An arginine sits at the edge of an otherwise greasy, aromatic-rich face, and it is the most distinctive feature of this site. It offers a binder one strong positive charge beside a broad surface that mostly rewards oily contact. The face belongs to an RHS repeat domain-containing protein from Snodgrassella alvi, a bacterium that lives in the honey bee gut. The binder is a nanobody, a single antibody domain that reaches its target mainly through three loops, CDR1, CDR2 and CDR3, carried on a framework.

Structures and effects on binding alike are computed here; none has been measured at the bench.

Target sequence: MVHTRIDAAGRKLGFNYDAYGRLNTLINENGEHYQFQYDAADRLIEQTDLDGRKQQLSYDALNNVSAVHFAAVTTP

Starting nanobody: QVQLVESGGGLVQAGGSLRLSCAASGSISNAFMVGWYRQAPGKQRELVAAIHIYGVIDYADSVKGRFTLSRDNAKNTVYLQMNSLKPEDTAVYYCNVLLLGTYWGQGTQVTVSS

Structure prediction before any mutation:
Amino acid sequence: MVHTRIDAAGRKLGFNYDAYGRLNTLINENGEHYQFQYDAADRLIEQTDLDGRKQQLSYDALNNVSAVHFAAVTTP
Amino acid sequence: QVQLVESGGGLVQAGGSLRLSCAASGSISNAFMVGWYRQAPGKQRELVAAIHIYGVIDYADSVKGRFTLSRDNAKNTVYLQMNSLKPEDTAVYYCNVLLLGTYWGQGTQVTVSS
Repeated sequence: MVHTRIDAAGRKLGFNYDAYGRLNTLINENGEHYQFQYDAADRLIEQTDLDGRKQQLSYDALNNVSAVHFAAVTTP
Repeated sequence: QVQLVESGGGLVQAGGSLRLSCAASGSISNAFMVGWYRQAPGKQRELVAAIHIYGVIDYADSVKGRFTLSRDNAKNTVYLQMNSLKPEDTAVYYCNVLLLGTYWGQGTQVTVSS
């Protein structure tokens, strides 16, 4: 369920949590959004930025981010 | 890579107060979310309080009016002031930061006795 709040500048901001209480969506006043996807170990595995660009994260055996990959998206 | 260290947990009587701190090894001022979760034995981890990008703060209904989240960007530290503590607040409290990647502290135990 998307929650809406007003920031100090009077902007409407949306955000949503998944069933495990993890932030999965932020929506700015223009309807543009960040999206966040997690694996079963609560690690961020994909982030979608406001321009639609996706970053995919890989982890090593110690749970450190070992790589960040850009998924194929159309960007200028 | 950001490292998070929680402190301030302990044993306190019902009605008491504690202040939790989460010190980050680097800047968290641009994080999408910085906040606190808690997990009691045998229960699913739950969000307690979070500050989101642009400064919007959200609290779980069970702690509204009793807990206050704040941060000190110069110290890269987030605080959770917990007042009017109840036995049901007993849990391990975890700091969480969403930046590039998700980072968790190791947790600090809060025990509230009647």

Numbering runs sequentially along each chain. The arginine is the target's Arg5, and in the starting model the binder's Asp58, in CDR2, forms a salt bridge with it. Nearby, the binder's His52 and Tyr54 meet the target's Leu13, Phe15, Tyr17 and Leu23. In the middle, the binder's Phe32 (CDR1) and Leu98 (CDR3) cover a patch that includes the target's Leu23, Leu26, Tyr34, Phe36 and Leu44. At the far side, the framework's Arg45 pairs with the target's Asp42.

Each round applies one or more swaps to the running best, which changes only when a variant is predicted to bind better.

## Round 1: Met33 and Leu99

The swaps are Met33 to Lys in CDR1 and Leu99 to Val in CDR3. Predicted affinity falls, and the running best stays as it is. Met33 rests against the target's Leu23, while Leu99 only grazes Gln47. The variant's modelled pose is too uncertain to read new contacts from. A likely reason is that lysine brings a charge to a spot where the neighbor is purely greasy.

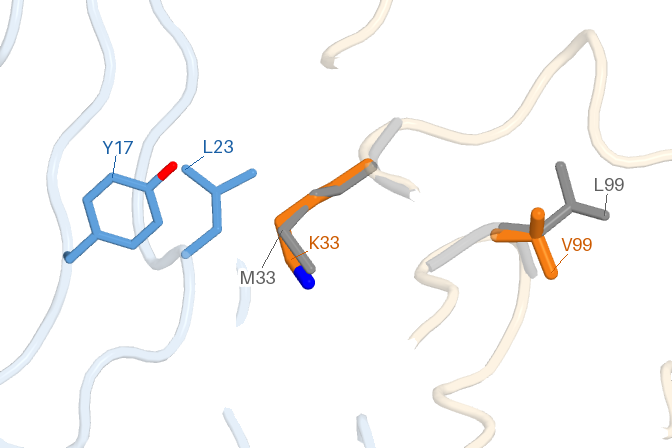
Met33 to Lys and Leu99 to Val, with the old side chains gray, the new ones orange and the target's Tyr17 and Leu23 blue. In every panel, a dashed line is a polar contact in that particular model; only those that persist from model to model count as bonds in the text.

## Round 2: Phe32, Leu98 and Gly101

Three swaps come together: Phe32 to Tyr in CDR1, and Leu98 to Val and Gly101 to Leu in CDR3. The running best holds, because predicted affinity falls. Phe32 covers the target's Leu26, Tyr34, Phe36 and Gln47; Leu98 covers Leu23, Phe36 and Leu44; Gly101 makes only glancing contact. The model does not settle on a reliable arrangement for the variant, so the loss cannot be assigned to one swap. Valine's smaller side chain may fill the central patch less well.

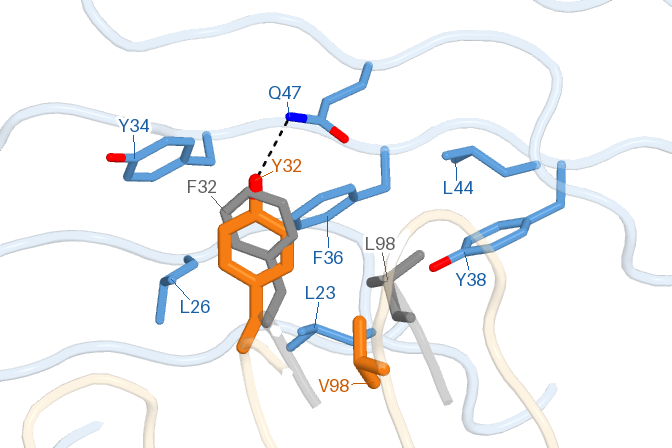
Phe32 to Tyr, Leu98 to Val and Gly101 to Leu, near the target's Leu23, Leu26, Tyr34, Phe36, Tyr38, Leu44 and Gln47.

## Round 3: His52 and Tyr54

Both swaps are in CDR2: His52 to Phe and Tyr54 to His. Predicted affinity rises, and the pair joins the running best. His52 touches the target's Phe15 and Leu23 and hydrogen-bonds to Tyr17. Phe52 gives up that hydrogen bond but spreads over Leu13, Phe15, Tyr17, Leu23 and Leu26. Residue 54 moves from Leu13 to Asp7 and Arg11. The gain probably owes something to phenylalanine's greasy ring matching a greasy pocket, though the two swaps are not separated.

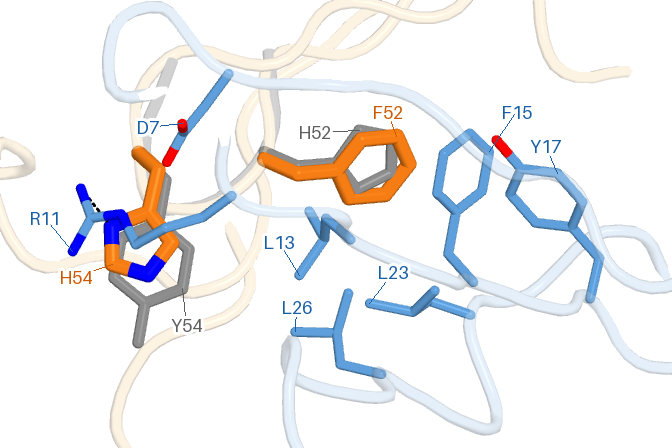
His52 to Phe and Tyr54 to His, with the target's Asp7, Arg11, Leu13, Phe15, Tyr17, Leu23 and Leu26.

## Round 4: Val56, Ile57 and Leu98

Val56 to Asp and Ile57 to Asn alter CDR2, while Leu98 to Val returns in CDR3. This combination is predicted to bind less well, so nothing carries forward. In the running best, Val56 lies against the target's Arg5, Asp7 and Leu13, Ile57 skims Arg5, and Leu98 keeps its central contacts. No trustworthy pose emerges for the variant. One plausible cost is aspartate's negative charge, which would sit near the target's own Asp7 and the oily Leu13.

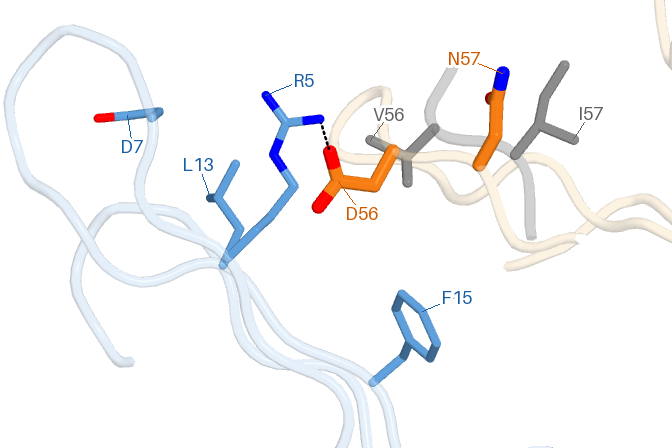
Val56 to Asp and Ile57 to Asn, beside the target's Arg5, Asp7, Leu13 and Phe15.

## Round 5: Asp58 and Leu98

Here Asp58 becomes Thr in CDR2 and Leu98 becomes Phe in CDR3. Predicted affinity falls sharply, and the running best is unchanged. Asp58 does several jobs: it forms the salt bridge with the target's Arg5, touches Phe15 and hydrogen-bonds to Tyr17. Threonine has no charge with which to replace that salt bridge, which likely accounts for part of the drop. Leu98 to Phe may contribute too, but the variant's pose is too unsure to tell.

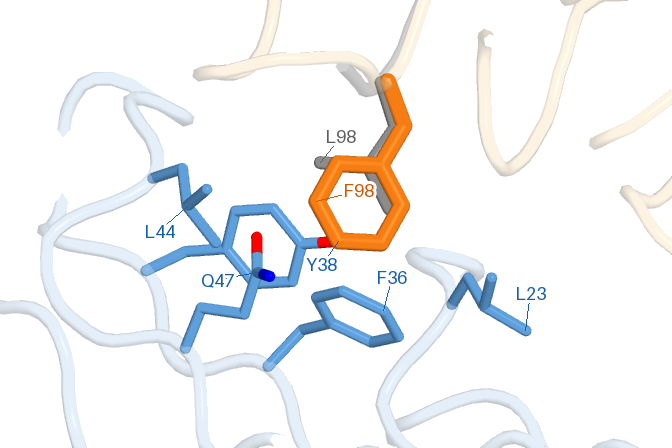
Leu98 to Phe, the variant laid onto the earlier design's pose, near the target's Leu23, Phe36, Tyr38, Leu44 and Gln47.

## Round 6: Phe52 and Thr102

The swaps are Phe52 to Met in CDR2 and Thr102 to Pro in CDR3. The running best survives again, as predicted affinity falls. Phe52 spans the target's Leu13, Phe15, Tyr17, Leu23 and Leu26, and Thr102 leans on Arg43 and Leu44. The variant's contacts cannot be modelled with confidence. Methionine is greasy but lacks an aromatic ring, which may matter among these neighbors; the proline could equally be responsible.

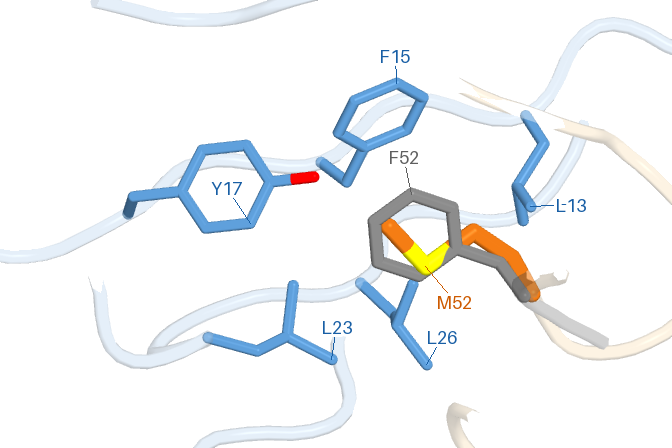
Phe52 to Met, with the target's Leu13, Phe15, Tyr17, Leu23 and Leu26.

## Round 7: Phe32 and Leu99

Phe32 to Tyr is tried again in CDR1, now with Leu99 to Ile in CDR3. Predicted affinity falls, so the running best stands. This time the pose is readable, and it is puzzling. Tyr32 keeps every contact of Phe32, with the target's Leu26, Tyr34, Phe36 and Gln47, and adds a hydrogen bond to Gln47. Ile99 grazes Gln47 just as Leu99 does. The contacts do not explain the loss.

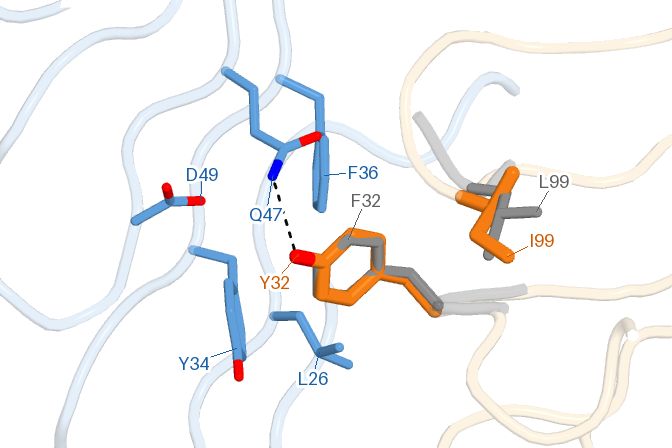
Phe32 to Tyr and Leu99 to Ile, near the target's Leu26, Tyr34, Phe36, Gln47 and Asp49.

## Round 8: Thr102 and Tyr103

Two neighbors in CDR3 change: Thr102 to Ser and Tyr103 to Trp. Predicted affinity rises by a large margin, and both swaps enter the running best. Residue 102 leaves the target's Arg43 and Leu44 for Tyr38. Residue 103 goes from grazing Val65 to solid contact with Tyr59 and Val65. Elsewhere, Phe52 loses Leu26 and Leu100 loses Leu57. Tryptophan's larger aromatic surface is a reasonable source of the gain, although serine's share is unknown.

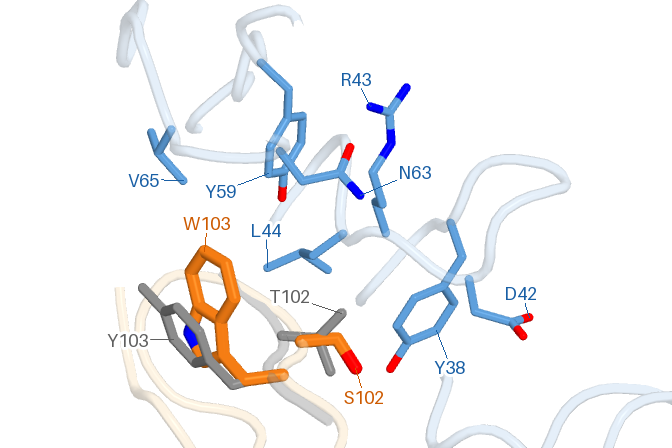
Thr102 to Ser and Tyr103 to Trp, with the target's Tyr38, Asp42, Arg43, Leu44, Tyr59, Asn63 and Val65.

## Round 9: Ile53 and Leu98

The swaps are Ile53 to Arg in CDR2 and Leu98 to Val in CDR3. They lower predicted affinity, leaving the running best in place. Ile53 gives up firm contact with the target's Leu13 and Leu26, and Arg53 merely brushes Leu13 and Leu50. Val98 keeps Phe36 but loses Leu23 and Leu44, as might be expected of a smaller side chain. Nearby, Phe52 exchanges Leu23 for Leu13 and Leu26, His54 gains a hydrogen bond to Glu29, and the framework's Trp104 loses Asp42.

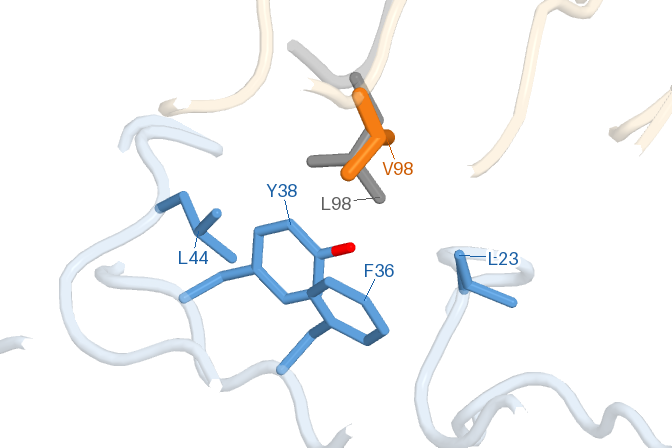
Leu98 to Val, beside the target's Leu23, Phe36, Tyr38 and Leu44.

## Round 10: Phe52, Val56 and Gly101

Phe52 to His and Val56 to Ile fall in CDR2; Gly101 to Arg falls in CDR3. Predicted affinity falls a long way, and the running best remains. Phe52 is touching the target's Phe15, Tyr17 and Leu23, Val56 its Arg5, Asp7 and Leu13, while Gly101 makes light contact with Leu44, Leu57 and Tyr59. The new arrangement is not modelled reliably. Histidine is more polar than phenylalanine, a probable handicap here, but the bulky, charged Arg101 may also hurt.

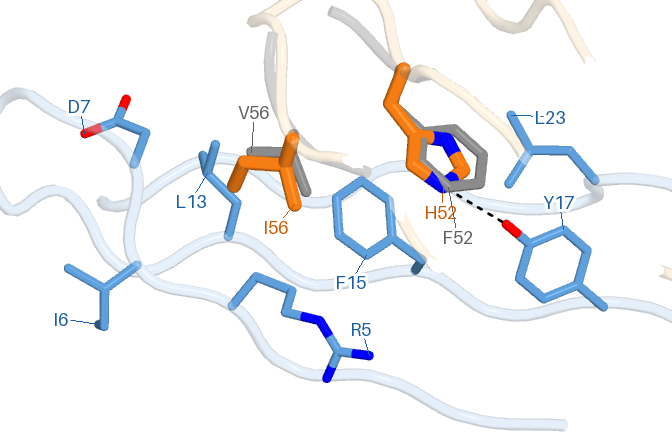
Phe52 to His and Val56 to Ile, with the target's Arg5, Ile6, Asp7, Leu13, Phe15, Tyr17 and Leu23.

## Round 11: Asp58, Leu100 and Ser102

Asp58 to Glu in CDR2 joins Leu100 to Val and Ser102 to Thr in CDR3. Predicted affinity drops steeply, so the running best keeps its place. Glu58 retains the salt bridge with the target's Arg5 and the contact with Phe15, but loses the hydrogen bond to Tyr17. Val100 loses light contact with Leu57 and Val65, and Thr102 shifts from Tyr38 to Leu44. Trp103 also loses Tyr59, and Trp104 loses Asp42. Glutamate's longer side chain may suit this spot less well, even with the same charge.

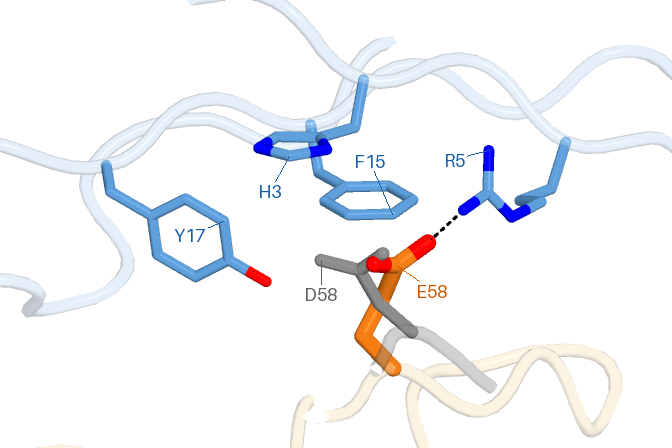
Asp58 to Glu, near the target's His3, Arg5, Phe15 and Tyr17.

## Round 12: Ile53, Ile57 and Leu99

Ile53 to Arg reappears in CDR2, with Ile57 to Asp beside it and Leu99 to Phe in CDR3. Predicted affinity rises, and all three swaps join the running best. Their direct contacts say little about why: Arg53 only brushes the target's Tyr34, Asp57 skims Arg5 as Ile57 did, and residue 99 has no steady contact before or after. The neighbors change more. Phe52 regains Leu26, while His54 leaves Asp7 and Arg11 for Leu13 and a side-chain hydrogen bond to the backbone of Gly14. Val56 loses Asp7. The new negative charge near Arg5 may help, but that is a tentative reading.

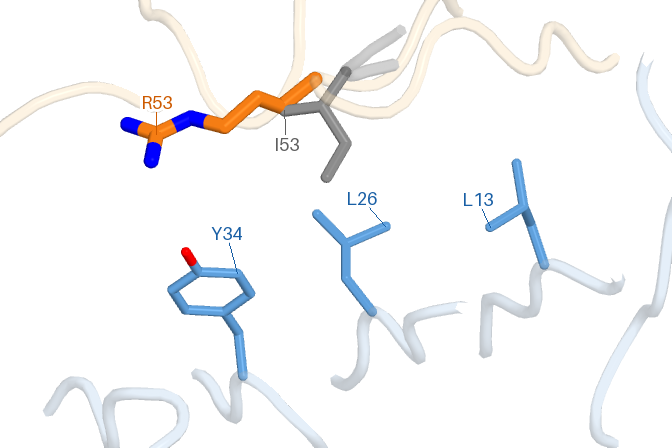
Ile53 to Arg, with the target's Leu13, Leu26 and Tyr34.

## Round 13: Phe32, His54 and Val56

The swaps are Phe32 to Val in CDR1, and His54 to Tyr and Val56 to Met in CDR2. Predicted affinity falls, and the running best is kept. Val32 holds on to the target's Phe36 but loses Leu26, Tyr34 and Gln47, plausibly because it is so much smaller. Tyr54 touches Leu13, Leu26, Asn28 and Tyr34, yet both hydrogen bonds at this position vanish: the one from its backbone to Arg11 and the one from the histidine side chain to the backbone of Gly14. Met56 actually gains contact with Gly14 and Leu26, and the backbone of Asp57 gains a hydrogen bond to Arg5, so added contact does not rescue the variant.

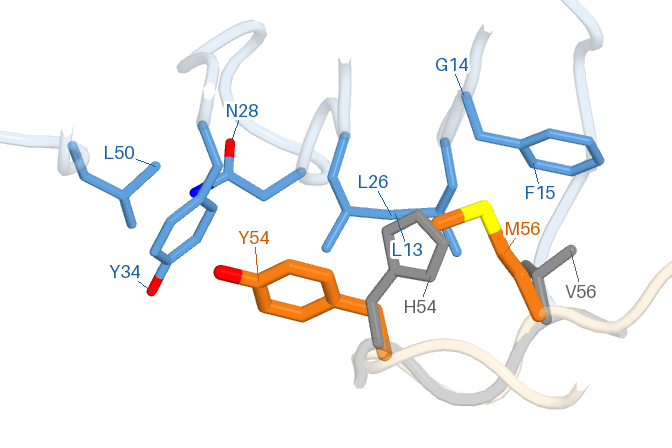
His54 to Tyr and Val56 to Met, beside the target's Leu13, Gly14, Phe15, Leu26, Asn28, Tyr34 and Leu50.

## Round 14: Phe32, Met33 and Phe52

Phe32 to Trp and Met33 to Tyr alter CDR1, and Phe52 to Asn alters CDR2. The running best stays, since predicted affinity falls heavily. All three positions face the greasy center: Phe32 on the target's Leu26, Tyr34, Phe36 and Gln47, Met33 on Leu23, and Phe52 on Phe15, Tyr17, Leu23 and Leu26. With no dependable pose, blame cannot be divided. Asparagine, small and polar, looks poorly suited to Phe52's surroundings.

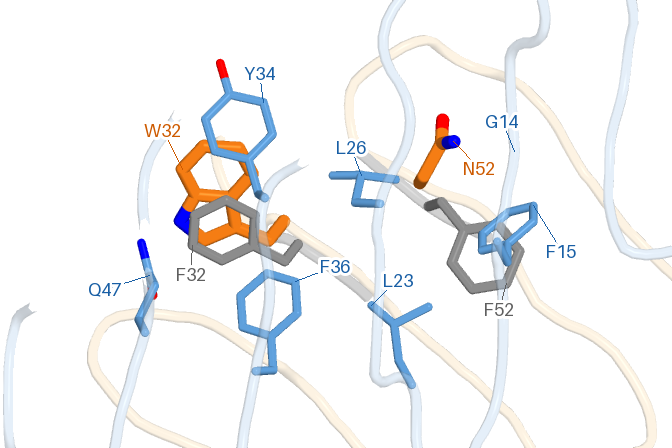
Phe32 to Trp and Phe52 to Asn, with the target's Gly14, Phe15, Leu23, Leu26, Tyr34, Phe36 and Gln47.

## Round 15: Phe32 and Phe52

Now Phe32 becomes Leu in CDR1 and Phe52 becomes His in CDR2. Again predicted affinity falls by a wide margin, and the running best does not move. The two phenylalanines cover adjoining parts of the target's face and both touch Leu26. How the replacements sit is not modelled with confidence. The swaps remove one aromatic ring and make the other more polar, which probably weakens greasy contact.

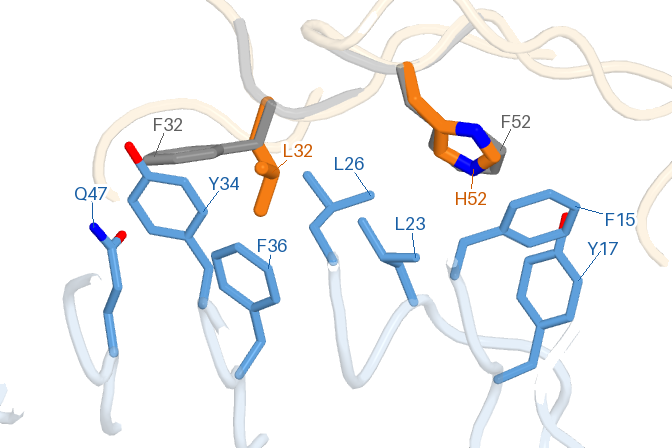
Phe32 to Leu and Phe52 to His, the variant laid onto the earlier design's pose, near the target's Phe15, Tyr17, Leu23, Leu26, Tyr34, Phe36 and Gln47.

## Round 16: His54, Leu98 and Ser102

His54 to Lys in CDR2 comes with Leu98 to Met and Ser102 to Asp in CDR3. Predicted affinity falls far below the running best, which is retained. His54 touches the target's Leu13 and Leu26 and has its two hydrogen bonds, Leu98 sits on Leu23, Phe36 and Leu44, and Ser102 meets Tyr38. The variant's own contacts remain unclear. Two of the swaps introduce charges beside largely greasy or aromatic neighbors, a likely but unproven cause.

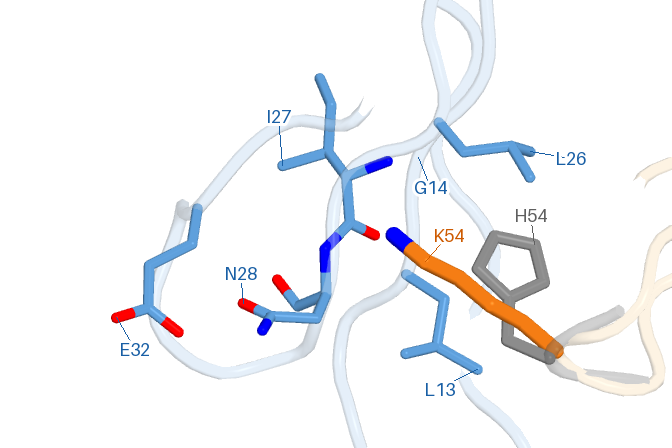
His54 to Lys, the variant laid onto the earlier design's pose, with the target's Leu13, Gly14, Leu26, Ile27, Asn28 and Glu32.

## The overall best

The running best from round 12 is the overall best, with predicted affinity far above that of the starting nanobody. It carries His52 to Phe, Ile53 to Arg, Tyr54 to His, Ile57 to Asp, Leu99 to Phe, Thr102 to Ser and Tyr103 to Trp.

Final nanobody: QVQLVESGGGLVQAGGSLRLSCAASGSISNAFMVGWYRQAPGKQRELVAAIFRHGVDDYADSVKGRFTLSRDNAKNTVYLQMNSLKPEDTAVYYCNVLFLGSWWGQGTQVTVSS

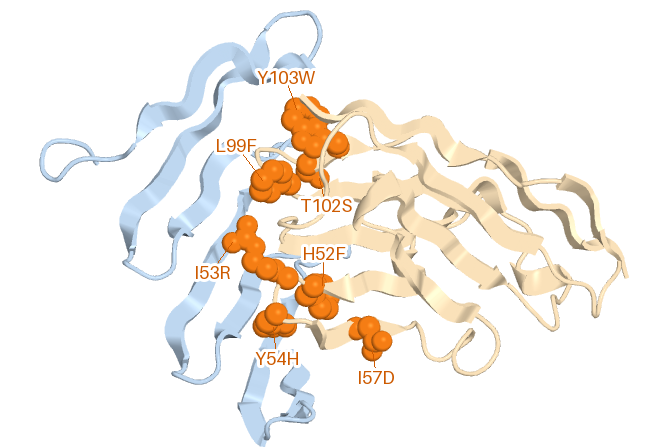
The whole final complex, target pale blue and binder pale orange, with the side chains that differ from the start shown as orange spheres.

## What this target wants from a binder

The predictions favor a greasy center with a negative charge at its edge. At binder position 32, keep phenylalanine: tyrosine, valine, leucine and tryptophan all appear in losing rounds, even when tyrosine preserves the contacts. At 52, a large, greasy aromatic side chain is favored over histidine, methionine or asparagine. At 98, leucine looks best, as valine, phenylalanine and methionine never appear in a winning round, though always alongside other swaps.

At 58, aspartate is the safest choice. It pairs with the target's Arg5 and hydrogen-bonds to Tyr17, and neither threonine nor glutamate does both. At 54, histidine is favored over tyrosine and lysine, and at 56 valine over aspartate, isoleucine and methionine. Tryptophan at 103, next to serine at 102, accompanies a large predicted gain.

Avoid putting charge against the greasy center. The rim is more forgiving: Arg53 appears in both a losing and a winning round, so its effect depends on its companions or is small. Most swaps were tested together, so these lessons are leads to test one at a time, and whether any of these designs truly binds remains unknown.